The target is magnesium-dependent phosphatase-1 from Lipomycetaceae.

Target sequence: MVNSDESFPKIVVFDLDYTLWQCWCDTHISPPVSRSKSDNAIVDRYGSQMAFYKDVPEILAHLKQNGIKVAAASRTCAPDVAKKMLSLLHVGGTRAIDHFEVLEIYPGSKITHFNFIQKQTGIEYHDMLFFDDETRNKEVEHRLGVKFIFVTEGVTWELYHQAIEEWRDHKKHRKSSK

Starting minibinder: NEIYDALDEDDKRKLRMFFEFLDKRVGNPERVEELIRRAARRMADAGLTVEDVREMFREFRERRRQ

Co-folded model of the target and the binder:
Amino acid sequence: MVNSDESFPKIVVFDLDYTLWQCWCDTHISPPVSRSKSDNAIVDRYGSQMAFYKDVPEILAHLKQNGIKVAAASRTCAPDVAKKMLSLLHVGGTRAIDHFEVLEIYPGSKITHFNFIQKQTGIEYHDMLFFDDETRNKEVEHRLGVKFIFVTEGVTWELYHQAIEEWRDHKKHRKSSK
Amino acid sequence: NEIYDALDEDDKRKLRMFFEFLDKRVGNPERVEELIRRAARRMADAGLTVEDVREMFREFRERRRQ
Repeated sequence: MVNSDESFPKIVVFDLDYTLWQCWCDTHISPPVSRSKSDNAIVDRYGSQMAFYKDVPEILAHLKQNGIKVAAASRTCAPDVAKKMLSLLHVGGTRAIDHFEVLEIYPGSKITHFNFIQKQTGIEYHDMLFFDDETRNKEVEHRLGVKFIFVTEGVTWELYHQAIEEWRDHKKHRKSSK
Repeated sequence: NEIYDALDEDDKRKLRMFFEFLDKRVGNPERVEELIRRAARRMADAGLTVEDVREMFREFRERRRQ
């Protein structure tokens, strides 16, 4: 639960590849995938393991605990692999996939992904915060007004806290320009 | 490699990470070739062919063994 009067986004939207996990799931991962016996990780057909970036499970738990919705927006051409990975990875005692209100996972411009997220949730673009590792996806900020956060080494607590401040500044700037 | 050098920094970074994965974690030549084909498919919008990615990986490995 947030413990201040400061605003938070109503939904946080994550890219998957190189944002929540350090791979291209349509390339590095060879299905079938299974859950690792010892770690919060998946194992593919060849024994390759993949896990969330270190801080991701705690950040997802934090978002759920504070009533902030979560969505995925991914351009991967392997949506079944991506969804299976989310179903096998865990956040505490629950499947990671159960933390996501919306999964938009398919190729193409993320303008389409965000249009569907808005339609499904009713949440306005200015109440969204978006993490993605590719600058080409910043078009969602320019065209829709979703606050874009560039990710270089996965989502970390440091990046998350900085992103919330940037989202608050972005929201204040919009209000003053009206 | 001229083709590699012309890529944007995001693509360069991710290809280096992918090549490290291939070199360190994948020993089977048929699997290496399959993963190269997948990477080329993912990078097609950047104009890379399978032959381009294969040559880039070959050069990556040569640099690491000098």

All structures and binding outcomes here are predicted rather than measured.

## Mutant 1

What does R42Y, in helix 3, do to the starting binder?

Result: It makes a poorer predicted binder. R42 forms salt bridges with target D17 and D26 and rests against W24, whereas the mutant cannot be placed reliably. Tyrosine probably fails to replace the positive charge that suits this acidic pair.

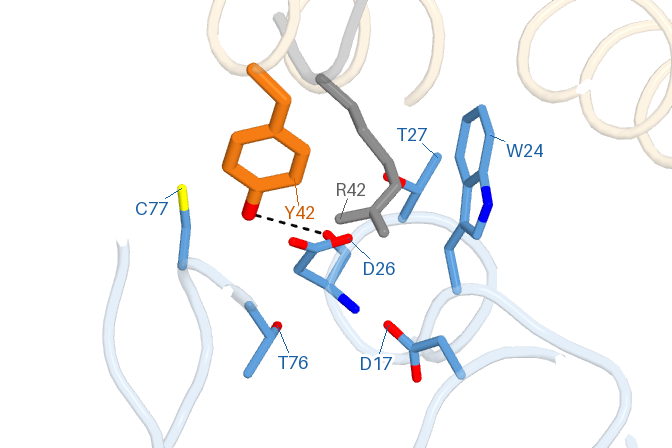
R42Y near target D17, W24 and D26, with the old side chain gray, the new one orange and target residues blue. Each close-up shows one of several predicted models, with close polar atoms joined by dashes; the description keeps to bonds found in a majority of the models.

## Mutant 2

How does the starting binder fare with R38K in helix 3 and V53L in helix 4?

Result: Predicted binding is essentially unchanged, so neither replacement is kept. K38 still lies against target T27 but lacks arginine's hydrogen bonds to S30 and the T27 and I29 backbone. Position 53 makes no lasting contact either way. Binder D8 gains a salt bridge to target R136, possibly offsetting the loss.

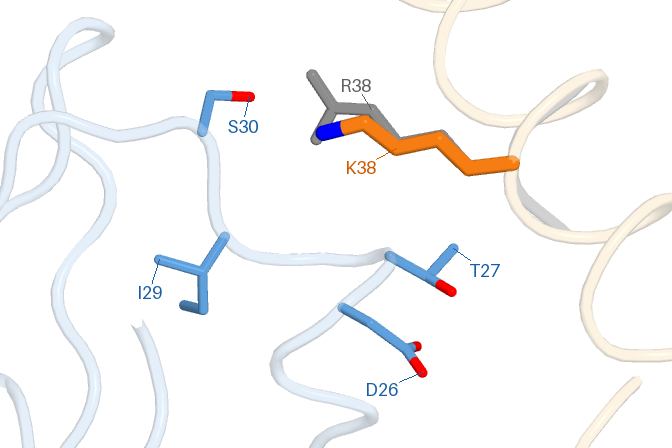
R38K beside target T27, I29 and S30.

## Mutant 3

What follows from F18K in helix 2?

Result: A far poorer predicted binder emerges, and the starting design remains the running best. F18 nestles against target W24, T27 and H28; with lysine, no dependable binding arrangement appears. This largely aromatic patch seems to suit a ring better than a flexible, charged chain.

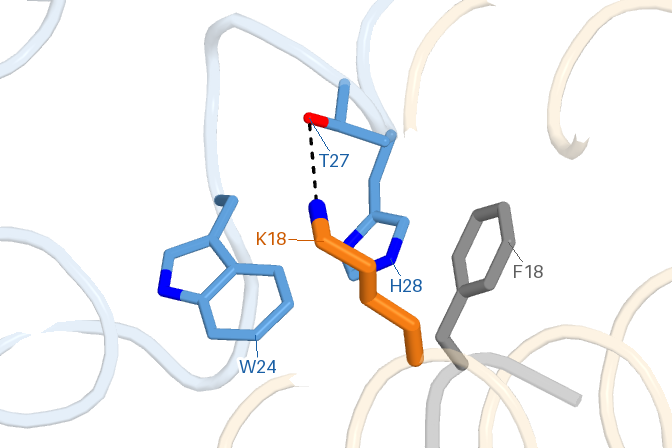
F18K with target W24, T27 and H28.

## Mutant 4

What happens when I3K in helix 1 accompanies F21W in helix 2?

Result: This is a far better predicted binder and becomes the running best. W21 leans on target H28, as phenylalanine does, while neither residue at position 3 holds a target contact. Binder D8 gains a salt bridge to target R136, although binder D11 approaches the similarly charged target E134. The larger ring may cover H28 better, but neither replacement is tested alone.

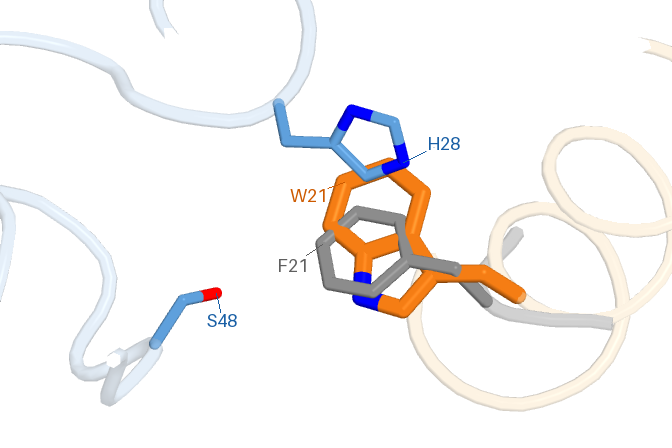
F21W near target H28 and S48.

## Mutant 5

How do M17P in helix 2, R38K in helix 3 and R65H in helix 4 affect the running best?

Result: Together they give a better predicted binder, and all are carried forward. P17 gives up methionine's packing against target Y18 and Q22. K38 keeps the T27 packing and the hydrogen bond to the I29 backbone, but loses those to T27 and S30. Position 65 has no regular partner before or after. Binder R41 newly meets target C77, yet the contacts do not readily explain the gain, especially as proline usually strains a helix.

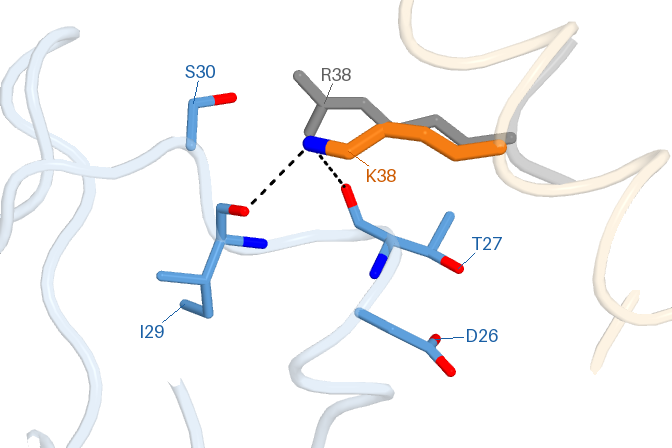
R38K alongside target D26, T27, I29 and S30.

## Mutant 6

What comes of combining K14D in helix 2 with A39N and R42S in helix 3?

Result: The combination is a far poorer predicted binder and is dropped. In the running best, K14 pairs with target D133 and lies along Y18 and W24, A39 grazes T27, and R42 pairs with D26 and touches W24. The mutant has no trustworthy placement. Reversing one positive charge and removing another plausibly spoils the match to this acidic surface, though the individual effects cannot be separated.

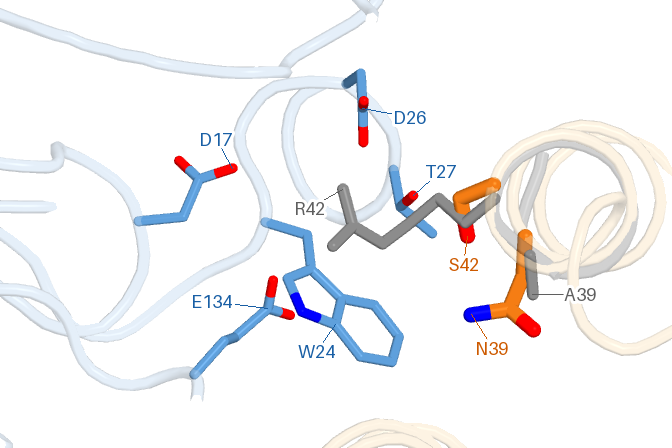
R42S and A39N, laid onto the earlier design's pose, near target D17, W24, D26 and T27.

## Mutant 7

What is the effect of L35A in helix 3?

Result: Alanine yields a better predicted binder, the new running best. L35 only brushes target T27 and H28, and A35 only T27. Elsewhere, salt bridges form from binder D10 to target R136 and from binder R31 to target D44. Trimming a marginal side chain may let the helices settle more favorably.

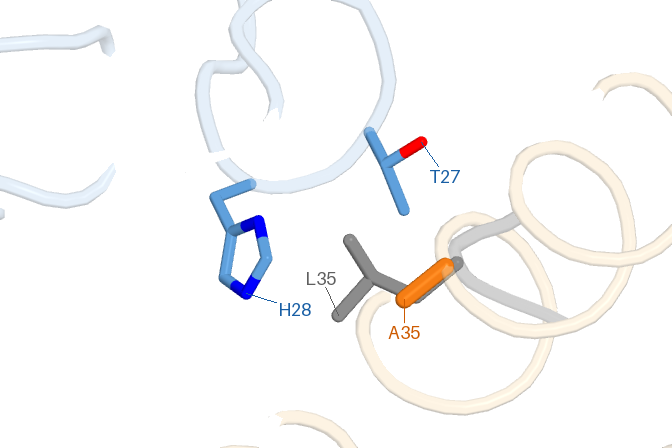
L35A next to target T27 and H28.

## Mutant 8

How does R13S in helix 2 compare with the running best?

Result: It is about as good a predicted binder, and R13 stays. Serine loses arginine's hydrogen bond to the target D133 backbone and its packing against F150. The bridge from binder R31 to target D44 also disappears. These contacts appear dispensable here.

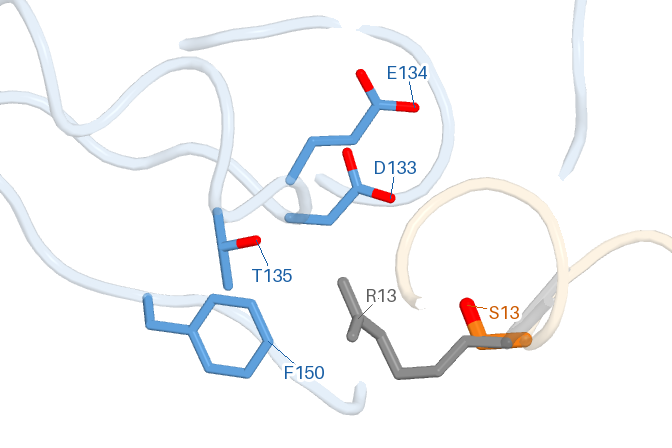
R13S near target D133 and F150.

## Mutant 9

What does R42H in helix 3 change?

Result: The design becomes a poorer predicted binder, so arginine is retained. H42 still touches target W24 and hydrogen-bonds to D26, but the salt bridges to D17 and D26 are gone. The binder shifts: its R13 and R25 reach target E153 and S48, while its D8 loses R136 and its D10 loses contacts with E134 and T135. Histidine, shorter and mostly neutral, probably cannot hold both aspartates.

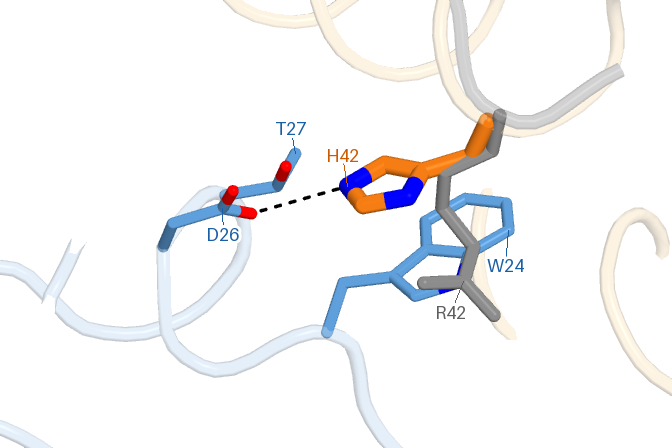
R42H with target W24, D26 and T27, the old binder laid onto the new pose.

## Mutant 10

Where do R13K and F18L, both in helix 2, leave the design?

Result: They leave it a poorer predicted binder, and neither is adopted. K13 keeps the hydrogen bond to the target D133 backbone but loses F150. L18 retains T27 and H28 but loses W24, while binder K14 gains a bridge to target E134. Since position 13 tolerates serine, losing the F18 ring is the likelier cause, though this pairing cannot prove it.

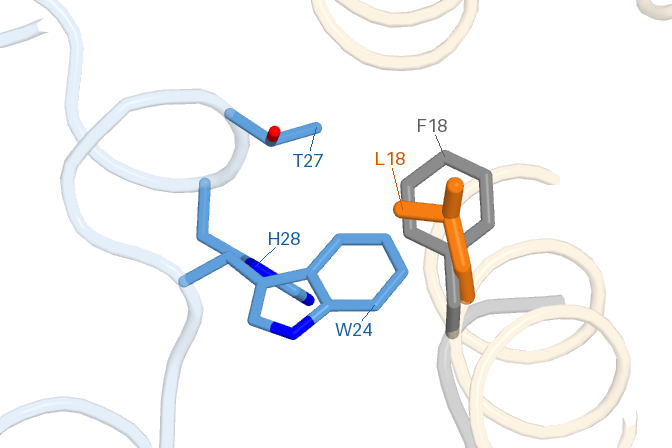
F18L beside target W24, T27 and H28.

## Mutant 11

How does the binder respond to D10L in helix 2?

Result: With leucine it is a far poorer predicted binder, so D10 stays. Despite lying against the negative target E134, D10 hydrogen-bonds to the T135 side chain and the T135 and R136 backbone, and forms a salt bridge with R136. Leucine keeps only the E134 packing, and binder D8 and D11 also lose their bridges to R136. The carboxylate appears to anchor this whole polar network.

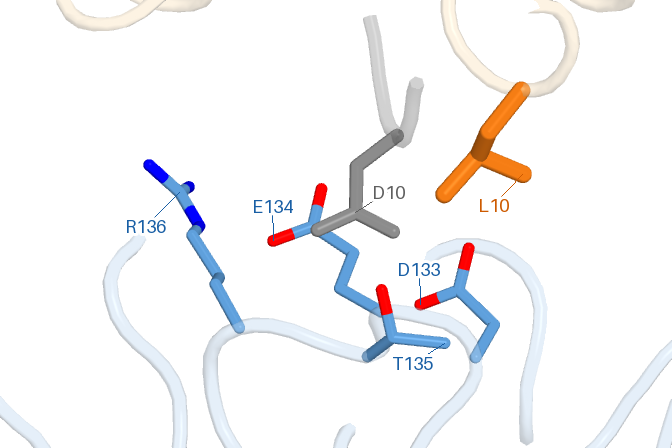
D10L near target E134, T135 and R136.

## Mutant 12

What happens with D10E in helix 2 plus R42G in helix 3?

Result: The pair produces a far poorer predicted binder and is discarded. No convincing complex remains to support the bonds of D10 to target T135 and R136, or of R42 to D17 and D26. Glutamate keeps its charge but may be too long, while glycine removes a side chain and can loosen a helix. Either or both could be responsible.

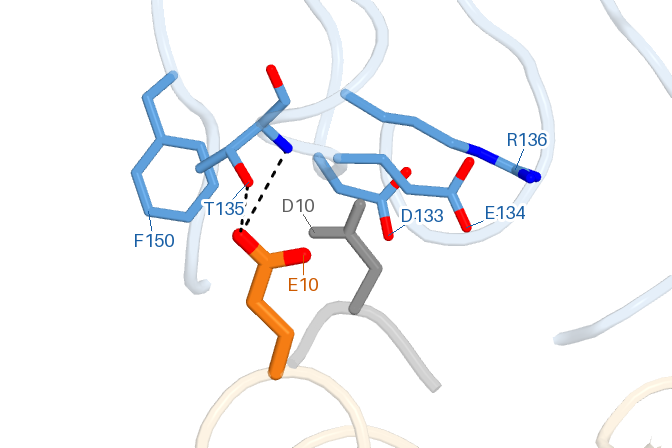
D10E among target E134, T135, R136 and F150.

## Mutant 13

What do D8R, in a loop, and A35N and R42H, in helix 3, do together?

Result: This mutant is a far poorer predicted binder, and the running best stands. R8 trades the bridge to target R136 for a faint touch on F150, while N35, like alanine, skims T27. H42 keeps W24 but replaces the bridges to D17 and D26 with hydrogen bonds to D26 and T27. The binder moves, and its D10 loses hold of target T135. The drop exceeds that of R42H alone, suggesting an added cost from D8R, A35N or both.

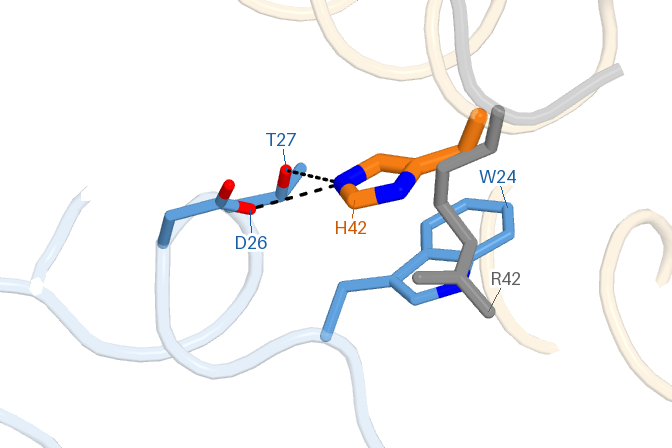
R42H near target W24, D26 and T27, with the old binder superimposed on the new pose.

## Mutant 14

How does R13I in helix 2 fare alongside R31K and K38R in helix 3?

Result: The outcome is a far poorer predicted binder, and none is kept. I13 meets target Q22 instead of D133 and F150. K31 loses arginine's contacts with D44, Y46 and S48, and R38 only grazes D26, T27 and C77, without lysine's bond to I29. The binder shifts, breaking contacts at its D8 and D10. Because S13 and R38 are tolerated in other designs, suspicion falls on R31K or on isoleucine's branched shape, but neither is isolated.

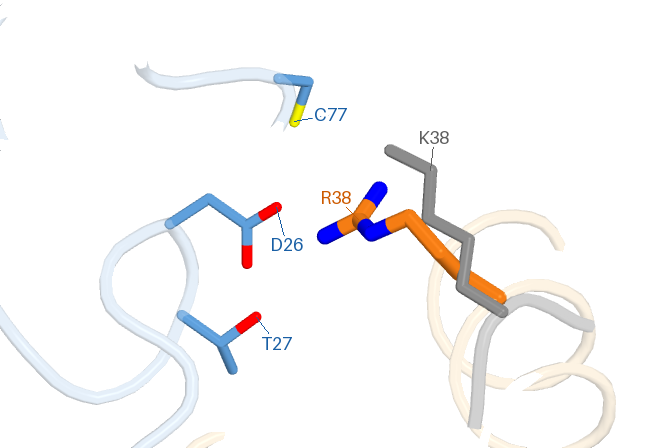
K38R near target D26, T27 and C77, the old binder laid onto the new pose.

## Mutant 15

What does D10T in helix 2 bring?

Result: It too gives a far poorer predicted binder and is set aside. T10 sustains none of aspartate's contacts with target E134, T135 and R136, and binder D8 and D11 again lose R136. Being small and polar is apparently insufficient without the carboxylate.

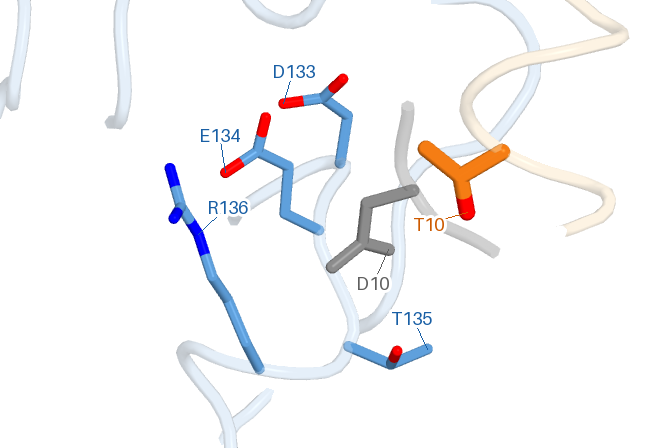
D10T beside target E134, T135 and R136.

## What this target wants

The best design overall is mutant 7, a far better predicted binder than the start. It carries I3K, M17P, F21W, L35A, R38K and R65H.

Final sequence: NEKYDALDEDDKRKLRPFFEWLDKRVGNPERVEEAIRKAARRMADAGLTVEDVREMFREFRERRHQ

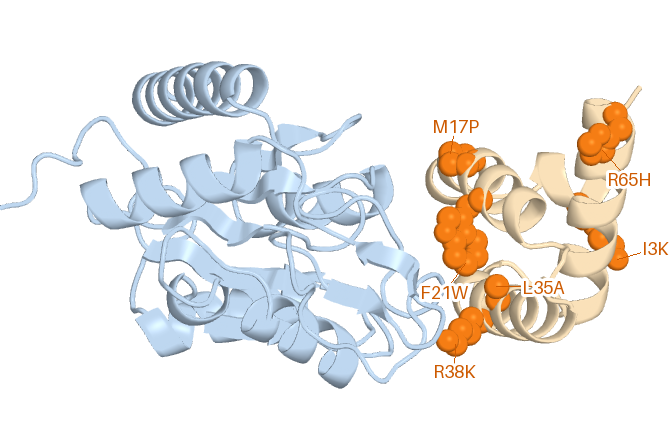
The final complex, with the target pale blue, the binder pale orange and side chains that differ from the start as orange spheres.

The predictions most clearly favor three binder side chains: aspartate at 10 for target T135 and R136, phenylalanine at 18 for W24, T27 and H28, and arginine at 42 for D17 and D26. They also prefer small alanine to leucine at 35.

Less directly, they support acidic residues at binder positions 8 and 11 facing target R136, lysine at 14 facing D133, tryptophan at 21 against H28, and arginine at 31 by D44 and Y46. Position 13 can give up its contacts, and position 38 accommodates lysine or arginine, depending on the rest of the design.

The predictions argue against removing the charge at 10 or 42, or replacing the ring at 18. Every mutant that shifts the binder on the target is also a poorer predicted binder, even when it picks up new contacts.